The starting design is a 74-residue minibinder modelled against an (S)-ureidoglycine aminohydrolase cupin domain-containing protein. All structures and binding effects described here are computed, and none has been measured.

Target sequence: MSRFVIAFLAGACLSAPTFAGDDMTKHPQKMSKAEIAGEIFKDKRLVVMTHEGEEGPYQTEDVETFLSTDKKFDSGMYRSGPVRMTLEPYGVDEFMYFLEGGVTLTSDDGTVTEIKAGDAVTIGKEWRGTWDTKGYTKIYVIYSPTPMVGEE

Starting design: MKKKLSPIQYMFIARALLRKVDAERAVVHVEEGTLIMYITADVTEEELKKLLESARKIEKRYGIKIYLFITPKQ

A model of the two together, with the target as the first chain:
Amino acid sequence: MSRFVIAFLAGACLSAPTFAGDDMTKHPQKMSKAEIAGEIFKDKRLVVMTHEGEEGPYQTEDVETFLSTDKKFDSGMYRSGPVRMTLEPYGVDEFMYFLEGGVTLTSDDGTVTEIKAGDAVTIGKEWRGTWDTKGYTKIYVIYSPTPMVGEE
Amino acid sequence: MKKKLSPIQYMFIARALLRKVDAERAVVHVEEGTLIMYITADVTEEELKKLLESARKIEKRYGIKIYLFITPKQ
């Protein structure tokens, strides 16, 4: 059973909806130098999420710059606070370029891969392991063989 | 079989739901099995219907709970 709560309805004067984001495939989607340096996180597309983590809550910030028509190819920028989590498995193929901070990736066989600012890494959907970070900012590209969760 | 959703999957769900409305602001909280969204947006009846239909479908498909709190813009 879902719970939907509509807090308080405004008066009769509601603005018409705007149809954002439906032209992502019509033109190239540039990320400028200034955006990559951090200004993209002022964009109205920004989604800020607070998560419960194993070692307390942490925050993430996501700006999706592109989602393909078939919902299988996705790119954007992302920031994360400190978090440690286990992937069983990762579930998507993801290319990442780290601009700030980093992550320690420990595979289920114990192999450790350290990623720092200026490094790139690609993780396949089959990967199982631990993601451990004190925080980071990245550029990402994601591929999934099926449409992204929630887009079906 | 019940699936535990990863943070990445909750991010995808939140983005998919927010695409149904022209949000001025959204605050999203994730607990295990629960997605809570506080959305500031002026929504039409059609947009609200589509948003609720999508949220219900996601709840059923993935076995999670979704709470939506929609507040009009100033």
């Amino acid at each position: 059973m879902s719970r939907f709560v509509i807090a308080f309805l405004a008066g009769a004067c509601l603005s018409a909806p705007t149809f954002a984001g439906d032209d992502m495939t019509k033109h190239p989607q540039k990320m400028s130098k200034a955006e990559i340096a951090g200004e993209i996180f002022k964009d109205k597309r920004l989604v800020v999420m607070t998560h419960e983590g194993e070692e307390g809550p942490y925050q993430t910030e996501d700006v999706e710059t592109f989602l393909s028509t078939d919902k299988k190819f996705d790119s954007g920028m992302y920031r994360s606070g400190p978090v440690r989590m286990t992937l069983e498995p990762y579930g998507v193929d993801e290319f990442m370029y780290f601009l700030e901070g980093g992550v320690t990736l420990t595979s289920d066989d114990g192999t450790v891969t350290e990623i720092k600012a200026g490094d790139a890494v690609t993780i396949g959907k089959e990967w199982r392991g631990t993601w451990d970070t004190k925080g980071y900012t990245k550029i990402y590209v994601i591929y999934s063989p099926t449409p992204m969760v929630g887009e079906e | 079989m019940k699936k535990k959703l990863s943070p990445i999957q909750y991010m995808f769900i939140a983005r998919a739901l927010l695409r149904k409305v022209d949000a001025e602001r959204a605050v999203v909280h994730v607990e295990e099995g629960t997605l809570i969204m506080y959305i500031t947006a002026d929504v039409t009846e059609e947009e609200l219907k589509k948003l609720l239909e999508s949220a219900r479908k996601i709840e059923k498909r993935y076995g999670i709970k979704i709470y939506l709190f929609i507040t009009p813009k100033q």

The binder lays its first helix across the target's strands. There, binder Met11 and Phe12 make largely hydrophobic contacts, while Arg15 and Arg19 meet acidic side chains. The binder's first strand pairs with the target backbone around Val48 to Glu52, and its second helix and third strand hold the target's N-terminal segment around Phe4.

Each round mutates the binder and compares it with the incumbent, the best design so far.

## Round 1: V30N+D42H

Binder Val30 hydrogen-bonds through its backbone to target Thr50 and Glu52 and rests on His51. Binder Asp42 touches target Leu14. If I introduce V30N+D42H, does predicted binding go down?

Result: No, it holds steady, and the incumbent stays. The pose shifts, leaving Asn30 grazing target Glu52 and His42 against target Ser15. A new backbone bond from binder Ala26 to target Thr50 may help offset the lost pairing.

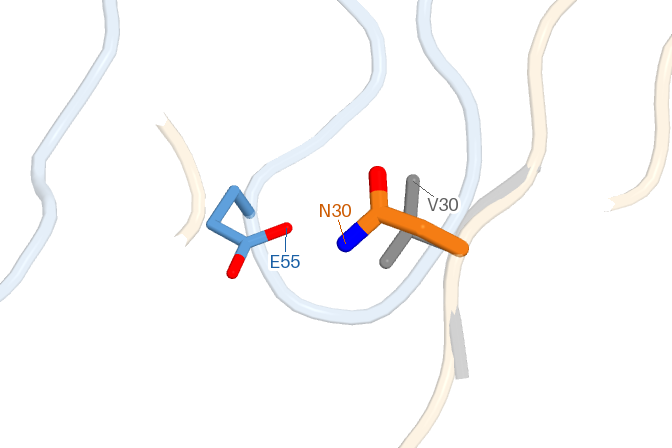
V30N near target Glu55, with the old binder laid onto the new pose, the old side chain gray, the new one orange and target residues blue. The close-ups each come from a single predicted structure, whose polar contacts are dashed; the discussion ignores those that don't recur across predictions.

## Round 2: E31R+D42Q

Binder Glu31 lies against the like-charged target Glu52, and binder Asp42 against target Leu14. Would E31R+D42Q strengthen the predicted grip on the target?

Result: No, modelled binding stays roughly where it was. Arg31 forms a salt bridge with target Glu52, while Gln42 has no lasting contact. The bridge may be worth little, or the two changes may cancel.

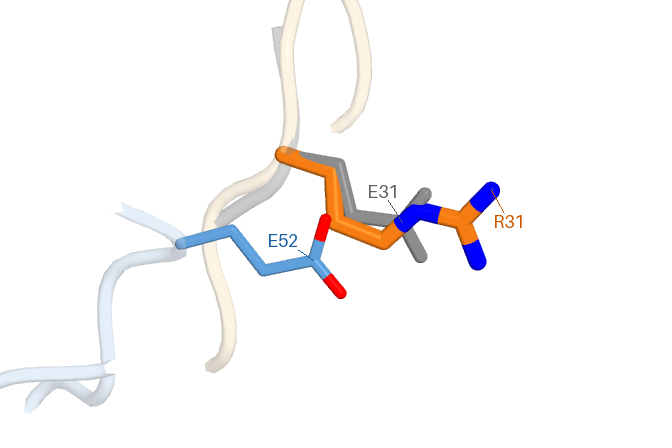
E31R beside target Glu52.

## Round 3: R56K

Binder Arg56, in the second helix, leans on target Phe4. Would R56K count as affinity-maturing in the model?

Result: No, predicted affinity stays flat. Lys56 keeps the charge but loses the contact, which suggests that Phe4 is held well enough by other binder residues.

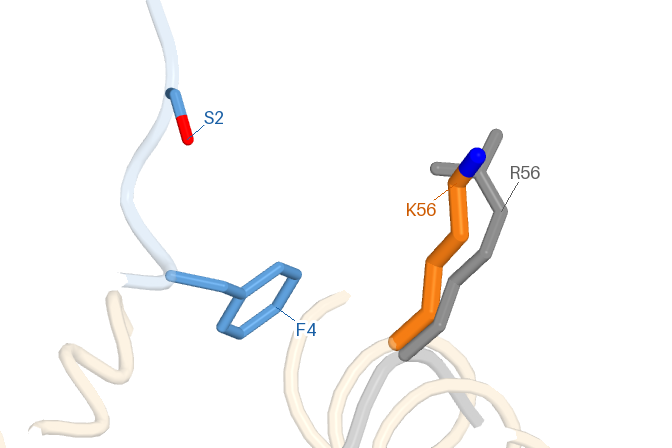
R56K with target Ser2 and Phe4.

## Round 4: R56H+Y62R

Binder Arg56 touches target Phe4, while binder Tyr62 rests on target Val149 and hydrogen-bonds to Glu152. Does predicted binding fall with R56H+Y62R?

Result: No, it is about the same. The pose moves, His56 loses its hold, and Arg62 hydrogen-bonds to target Thr146 and the backbone of Pro147. The target's C-terminal tail seems to accept more than one arrangement.

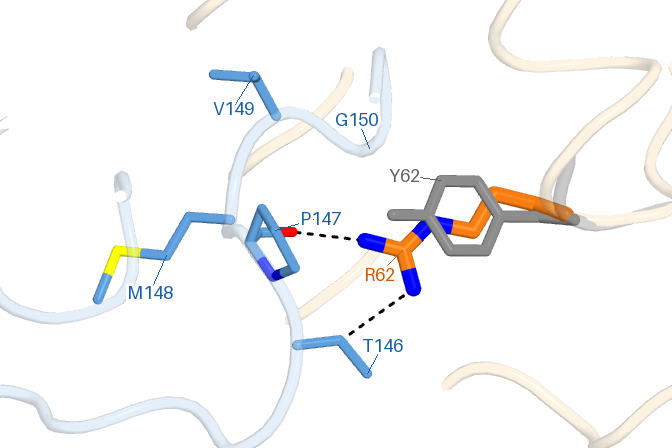
Y62R with target Thr146 through Gly150, the old binder laid onto the new pose.

## Round 5: M11L+K20L

Both positions are in the binder's first helix. Met11 nestles against target Met49, Asp62 and Tyr78, and Lys20 has no regular partner on the target. Would M11L+K20L tighten the modelled grip?

Result: Yes, it strengthens predicted binding, and this design becomes the incumbent. Leu11 keeps the same neighbors and Leu20 stays off the target, so the contacts don't explain the gain. Leucine may fit the site with less flexibility than methionine, or steady the helix, but neither mutation can be credited alone.

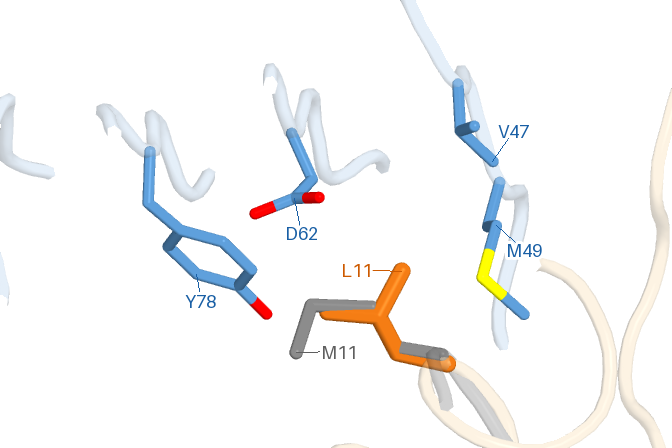
M11L among target Val47, Met49, Asp62 and Tyr78.

## Round 6: R19M+I70V

Binder Arg19 forms salt bridges with target Glu64 and Glu151 and touches Gly21. Binder Ile70 pairs with the backbone of target Val5 and Ala7. Is R19M+I70V predicted to mature affinity?

Result: No, it erodes predicted affinity and is dropped. Met19 touches target Leu67 but cannot form salt bridges, and Val70 keeps only the bond to Ala7. Removing a positive charge from an acidic patch is a plausible cause, though the weaker strand pairing could also contribute.

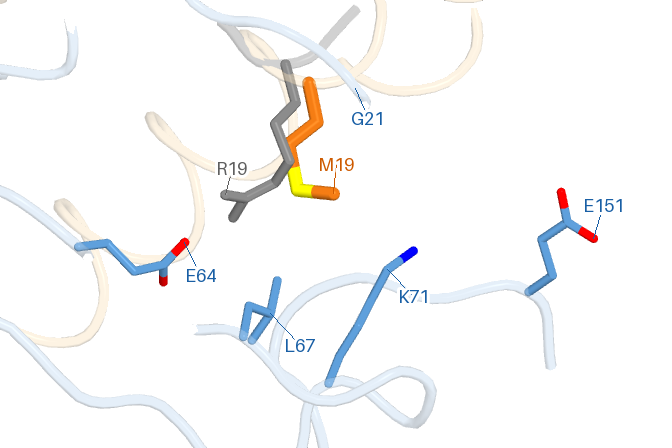
R19M with target Gly21, Glu64, Leu67, Lys71 and Glu151.

## Round 7: D22E+A23R

In the loop after the binder's first helix, Asp22 touches target Thr18 and Ala23 makes no consistent contact. If I introduce D22E+A23R, does computed binding go down?

Result: No, predicted binding goes up, and both mutations carry forward. Glu22 lies against target Phe19 and forms a salt bridge with Lys44. Arg23 rests on target Arg45 and hydrogen-bonds to its backbone. The longer side chains probably let this loop reach more of the target, though their shares can't be separated.

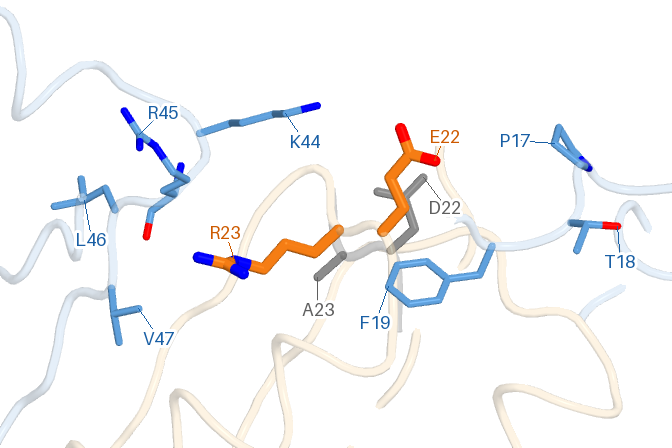
D22E+A23R with target Pro17 through Phe19 and Lys44 through Val47.

## Round 8: L11F

Binder Leu11 sits against target Met49, Asp62 and Tyr78. Would L11F strengthen the predicted hold?

Result: No, it greatly weakens the modelled grip, and Leu11 stays. Phe11 has the same neighbors, but binder Arg23 no longer rests on target Arg45, and binder Ile70 loses its bond to target Val5. A site that takes methionine or leucine may be too tight for a rigid ring, which would disturb the fit elsewhere.

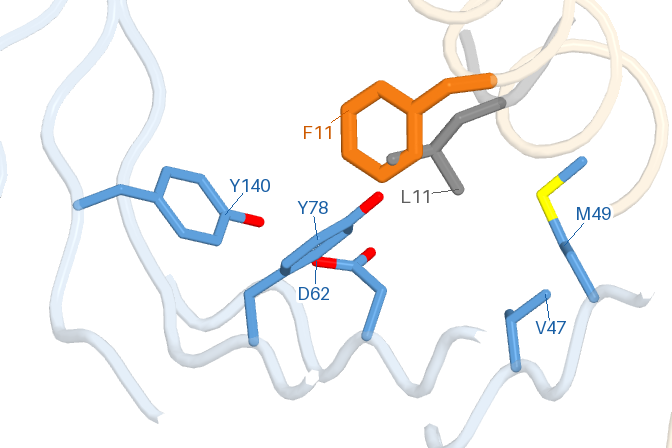
L11F among target Val47, Met49, Asp62, Tyr78 and Tyr140.

## Round 9: R25P

Binder Arg25, just ahead of the first strand, has no stable contact with the target. Would the model consider R25P an affinity-maturing change?

Result: Yes, it matures predicted affinity and joins the incumbent. Pro25 settles against target Lys44 and Leu46, and binder Ala26 gains backbone bonds to target Leu46 and Val48. Proline restricts the backbone, so it likely holds the loop in a shape that extends the strand pairing.

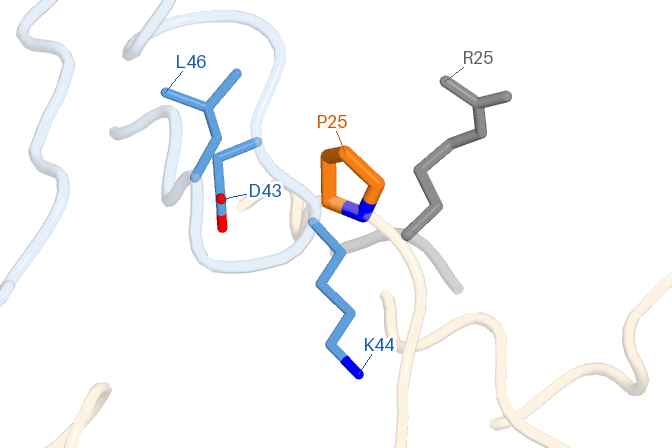
R25P with target Asp43, Lys44 and Leu46.

## Round 10: K65T

Binder Lys65, in the third strand, only brushes target Arg3. Does K65T lower predicted binding?

Result: No, it holds steady, and the incumbent is kept. Thr65 brushes Arg3 too. The contact is probably too light for the removal of a like charge to matter.

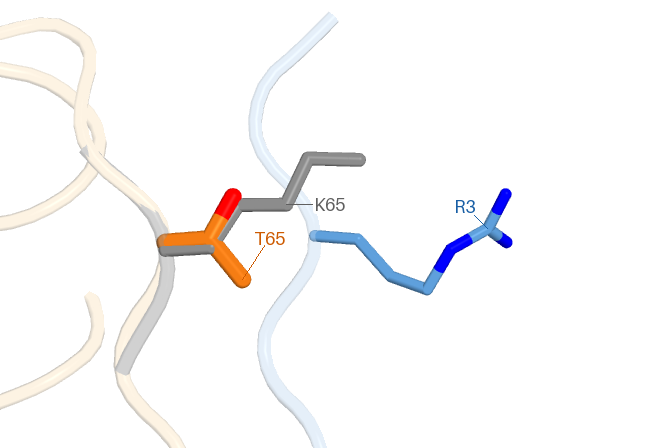
K65T near target Arg3.

## Round 11: L68I

Binder Leu68 lies against target Phe4 and pairs with the backbone of Arg3 and Val5. Would L68I improve the computed grip?

Result: No, predicted binding stays about where it was. Ile68 loses the bond to Arg3 but keeps the other contacts. Isoleucine suits strands and appears to be an adequate substitute here.

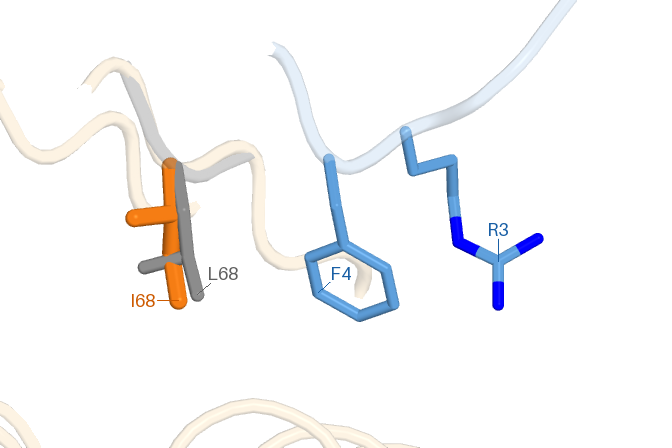
L68I with target Arg3 and Phe4.

## Round 12: L18I

Binder Leu18, late in the first helix, rests on target Val47. Is L18I expected to mature affinity?

Result: No, predicted affinity erodes, so Leu18 is kept. Ile18 still touches Val47, while more distant contacts change, including the loss of binder Pro7 against target His51. Isoleucine branches close to the backbone and suits helices less well than leucine, which may explain the cost.

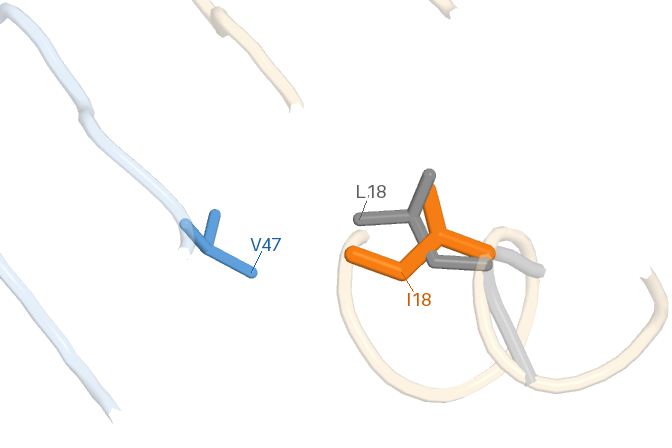
L18I against target Val47.

## Round 13: E22K+P25N

Binder Glu22 touches target Phe19 and forms a salt bridge with Lys44. Binder Pro25 sits against target Lys44 and Leu46. If I introduce E22K+P25N, does modelled binding go down?

Result: Yes, predicted binding drops, and the incumbent stands. Lys22 keeps Phe19 but loses the bridge, Asn25 leaves the target, and binder Ala26 loses its bonds to target Leu46 and Val48. This fits proline's proposed role in shaping the loop, though the charge reversal may share the blame.

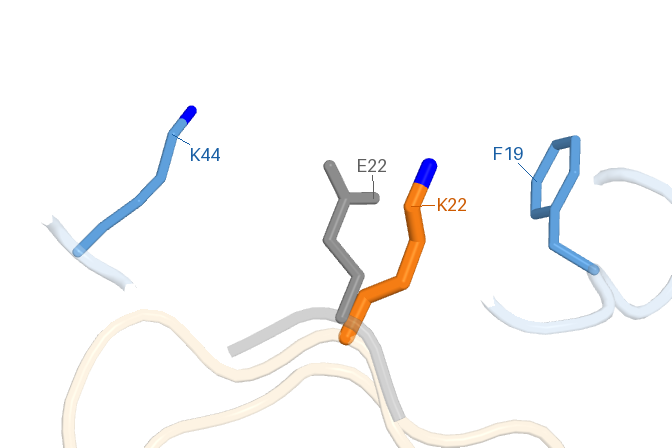
E22K with target Phe19 and Lys44.

## Round 14: E31T+E59W

Binder Glu31 sits against target Glu52, and binder Glu59, in the second helix, forms a salt bridge with target Arg3. Would E31T+E59W strengthen the predicted grip?

Result: No, computed binding is roughly unchanged. Thr31 hydrogen-bonds to Glu52, and Trp59 finds no lasting partner. The pose shifts, with the first helix trading some contact with target Val149 for Met148, so gains and losses may balance.

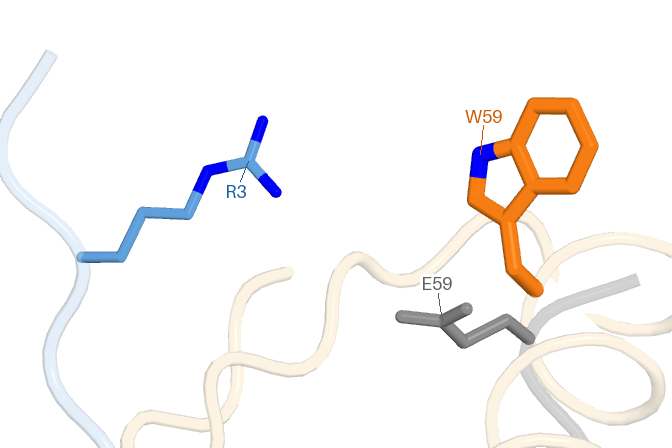
E59W near target Arg3.

## Round 15: E59Q

Binder Glu59 pairs its charge with target Arg3. Would Q in place of E, the mutation E59Q, be affinity-maturing in the model?

Result: No, predicted affinity stays flat. Gln59 only skims target Arg3 and Phe4. The salt bridge has now been removed twice without a clear cost, so it probably contributes little.

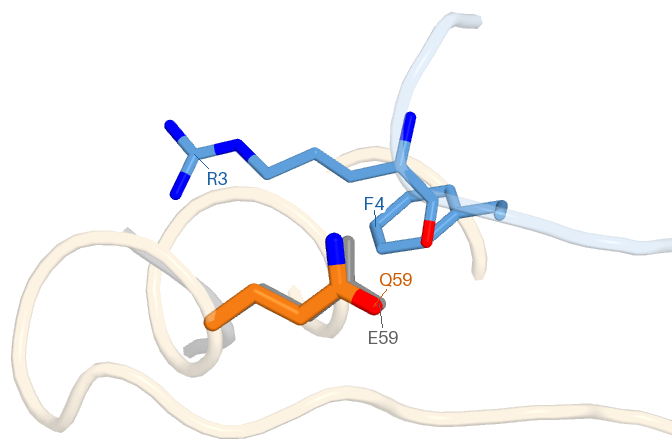
E59Q with target Arg3 and Phe4.

## Round 16: I66K

Binder Ile66, in the third strand, makes glancing contact with target Arg3 and Phe4. Does predicted binding go down with I66K?

Result: Yes, it drops, and the mutation is discarded. Lys66 gains a backbone bond to Arg3, but contacts fade along the first helix, including binder Leu11 against target Tyr78. Ile66 may support the binder's own fold, a job that a charged side chain would do poorly.

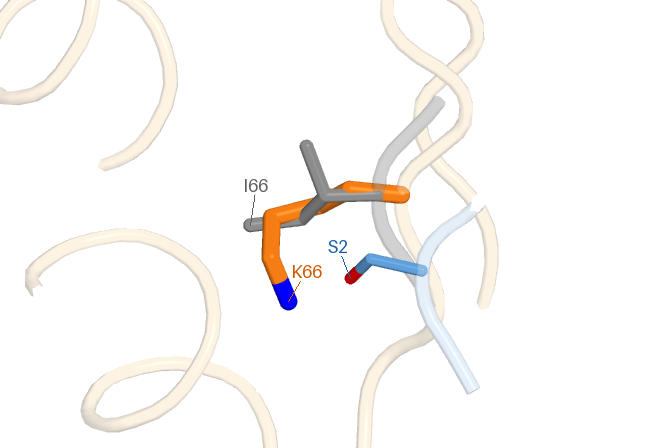
I66K near target Ser2.

## Round 17: A55T

Binder Ala55, in the second helix, touches target Phe4. Would A55T firm up the modelled grip?

Result: No, predicted binding remains about level. Thr55 loses the contact, again suggesting that Phe4 does not depend on every neighbor.

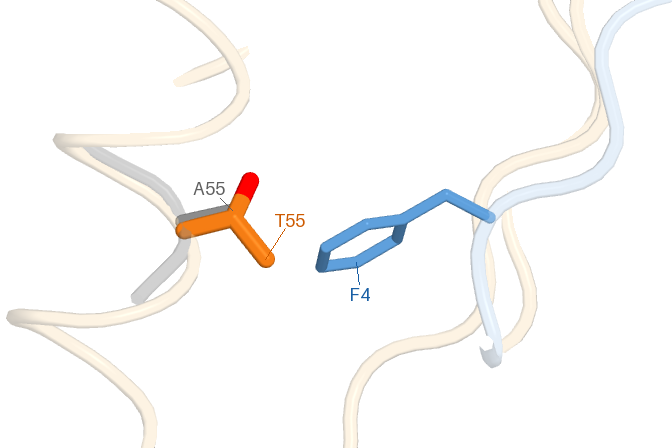
A55T near target Phe4.

## Round 18: H29Y+R56F

Binder His29 grazes target Thr50, while binder Arg56 rests on target Phe4 near the like-charged Arg3. Is H29Y+R56F predicted to be an affinity-maturing change?

Result: No, computed affinity is flat. Tyr29 lies against Thr50, but Phe56 makes no consistent contact. As with lysine and histidine there, giving up the contact from position 56 seems to cost little.

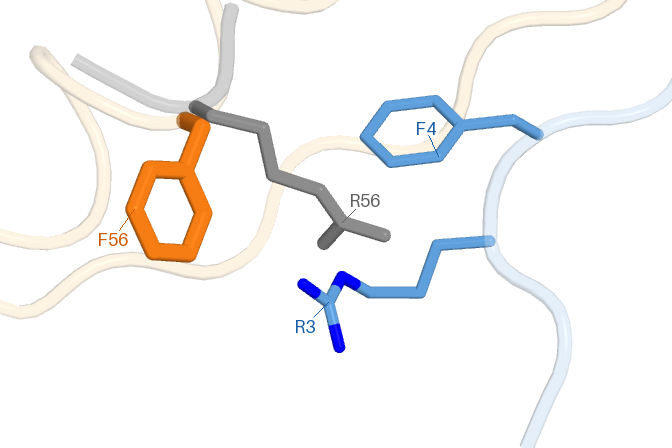
R56F with target Arg3 and Phe4.

## Round 19: E47M

Binder Glu47, in the second helix, touches target Phe19 and hydrogen-bonds to its backbone. If I introduce E47M, does predicted binding go down?

Result: No, it holds steady, and the incumbent stays. Met47 only brushes target Pro17 and Phe19, and binder Glu46 loses target Thr18. These loop contacts appear to be dispensable.

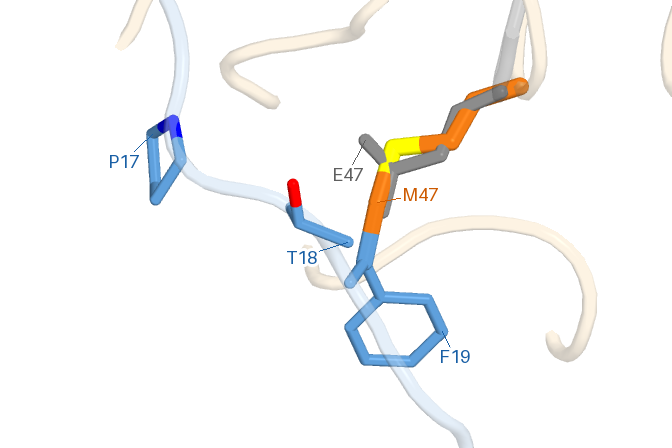
E47M with target Pro17, Thr18 and Phe19.

## What this target wants from a binder

The best design carries M11L+K20L+D22E+A23R+R25P. It is predicted to bind far better than the starting design, and its interface is modelled with confidence.

Final design: MKKKLSPIQYLFIARALLRLVEREPAVVHVEEGTLIMYITADVTEEELKKLLESARKIEKRYGIKIYLFITPKQ

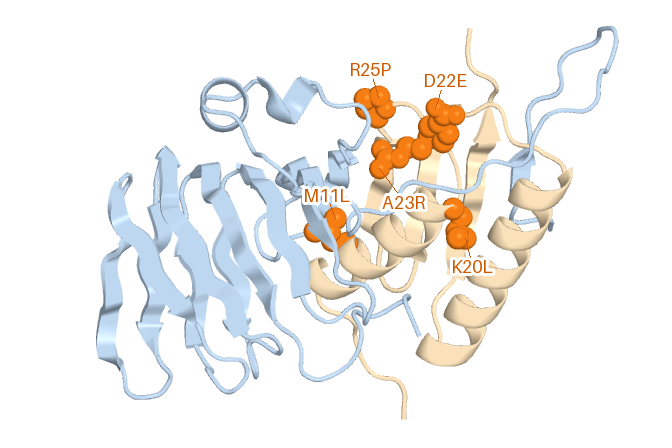
The final complex, with the target pale blue, the binder pale orange and the side chains that differ from the start as orange spheres.

The predictions favor a closely fitted first helix. Binder position 11 suits a medium-sized aliphatic side chain such as leucine against target Met49 and Tyr78, and position 18 prefers leucine to isoleucine against target Val47. Positive charge belongs opposite the target's acidic patch, with binder Arg15 meeting Asp62, Glu64 and Asp74, and binder Arg19 meeting Glu64 and Glu151. Binder Phe12 covers hydrophobic target residues including Ile142 and Val149. Phe12 and Arg15 were never mutated, so their case rests on contacts alone, and Arg19 was changed only as part of a pair.

In the following loop, the predictions favor Glu22 and Arg23 together, reaching target Lys44 and Arg45. Pro25 gives the clearest single gain, apparently by extending backbone pairing along target Leu46 and Val48. The binder's third strand pairs with the target's N-terminal segment, and isoleucine does better than lysine at binder position 66.

The changes to avoid, by these predictions, are phenylalanine at 11 above all, isoleucine at 18, lysine at 66, and the combinations R19M+I70V and E22K+P25N. The substitutions tried at binder positions 29, 30, 31, 42, 47, 55, 56, 59, 62, 65 and 68 make little predicted difference, even when they create or break a salt bridge.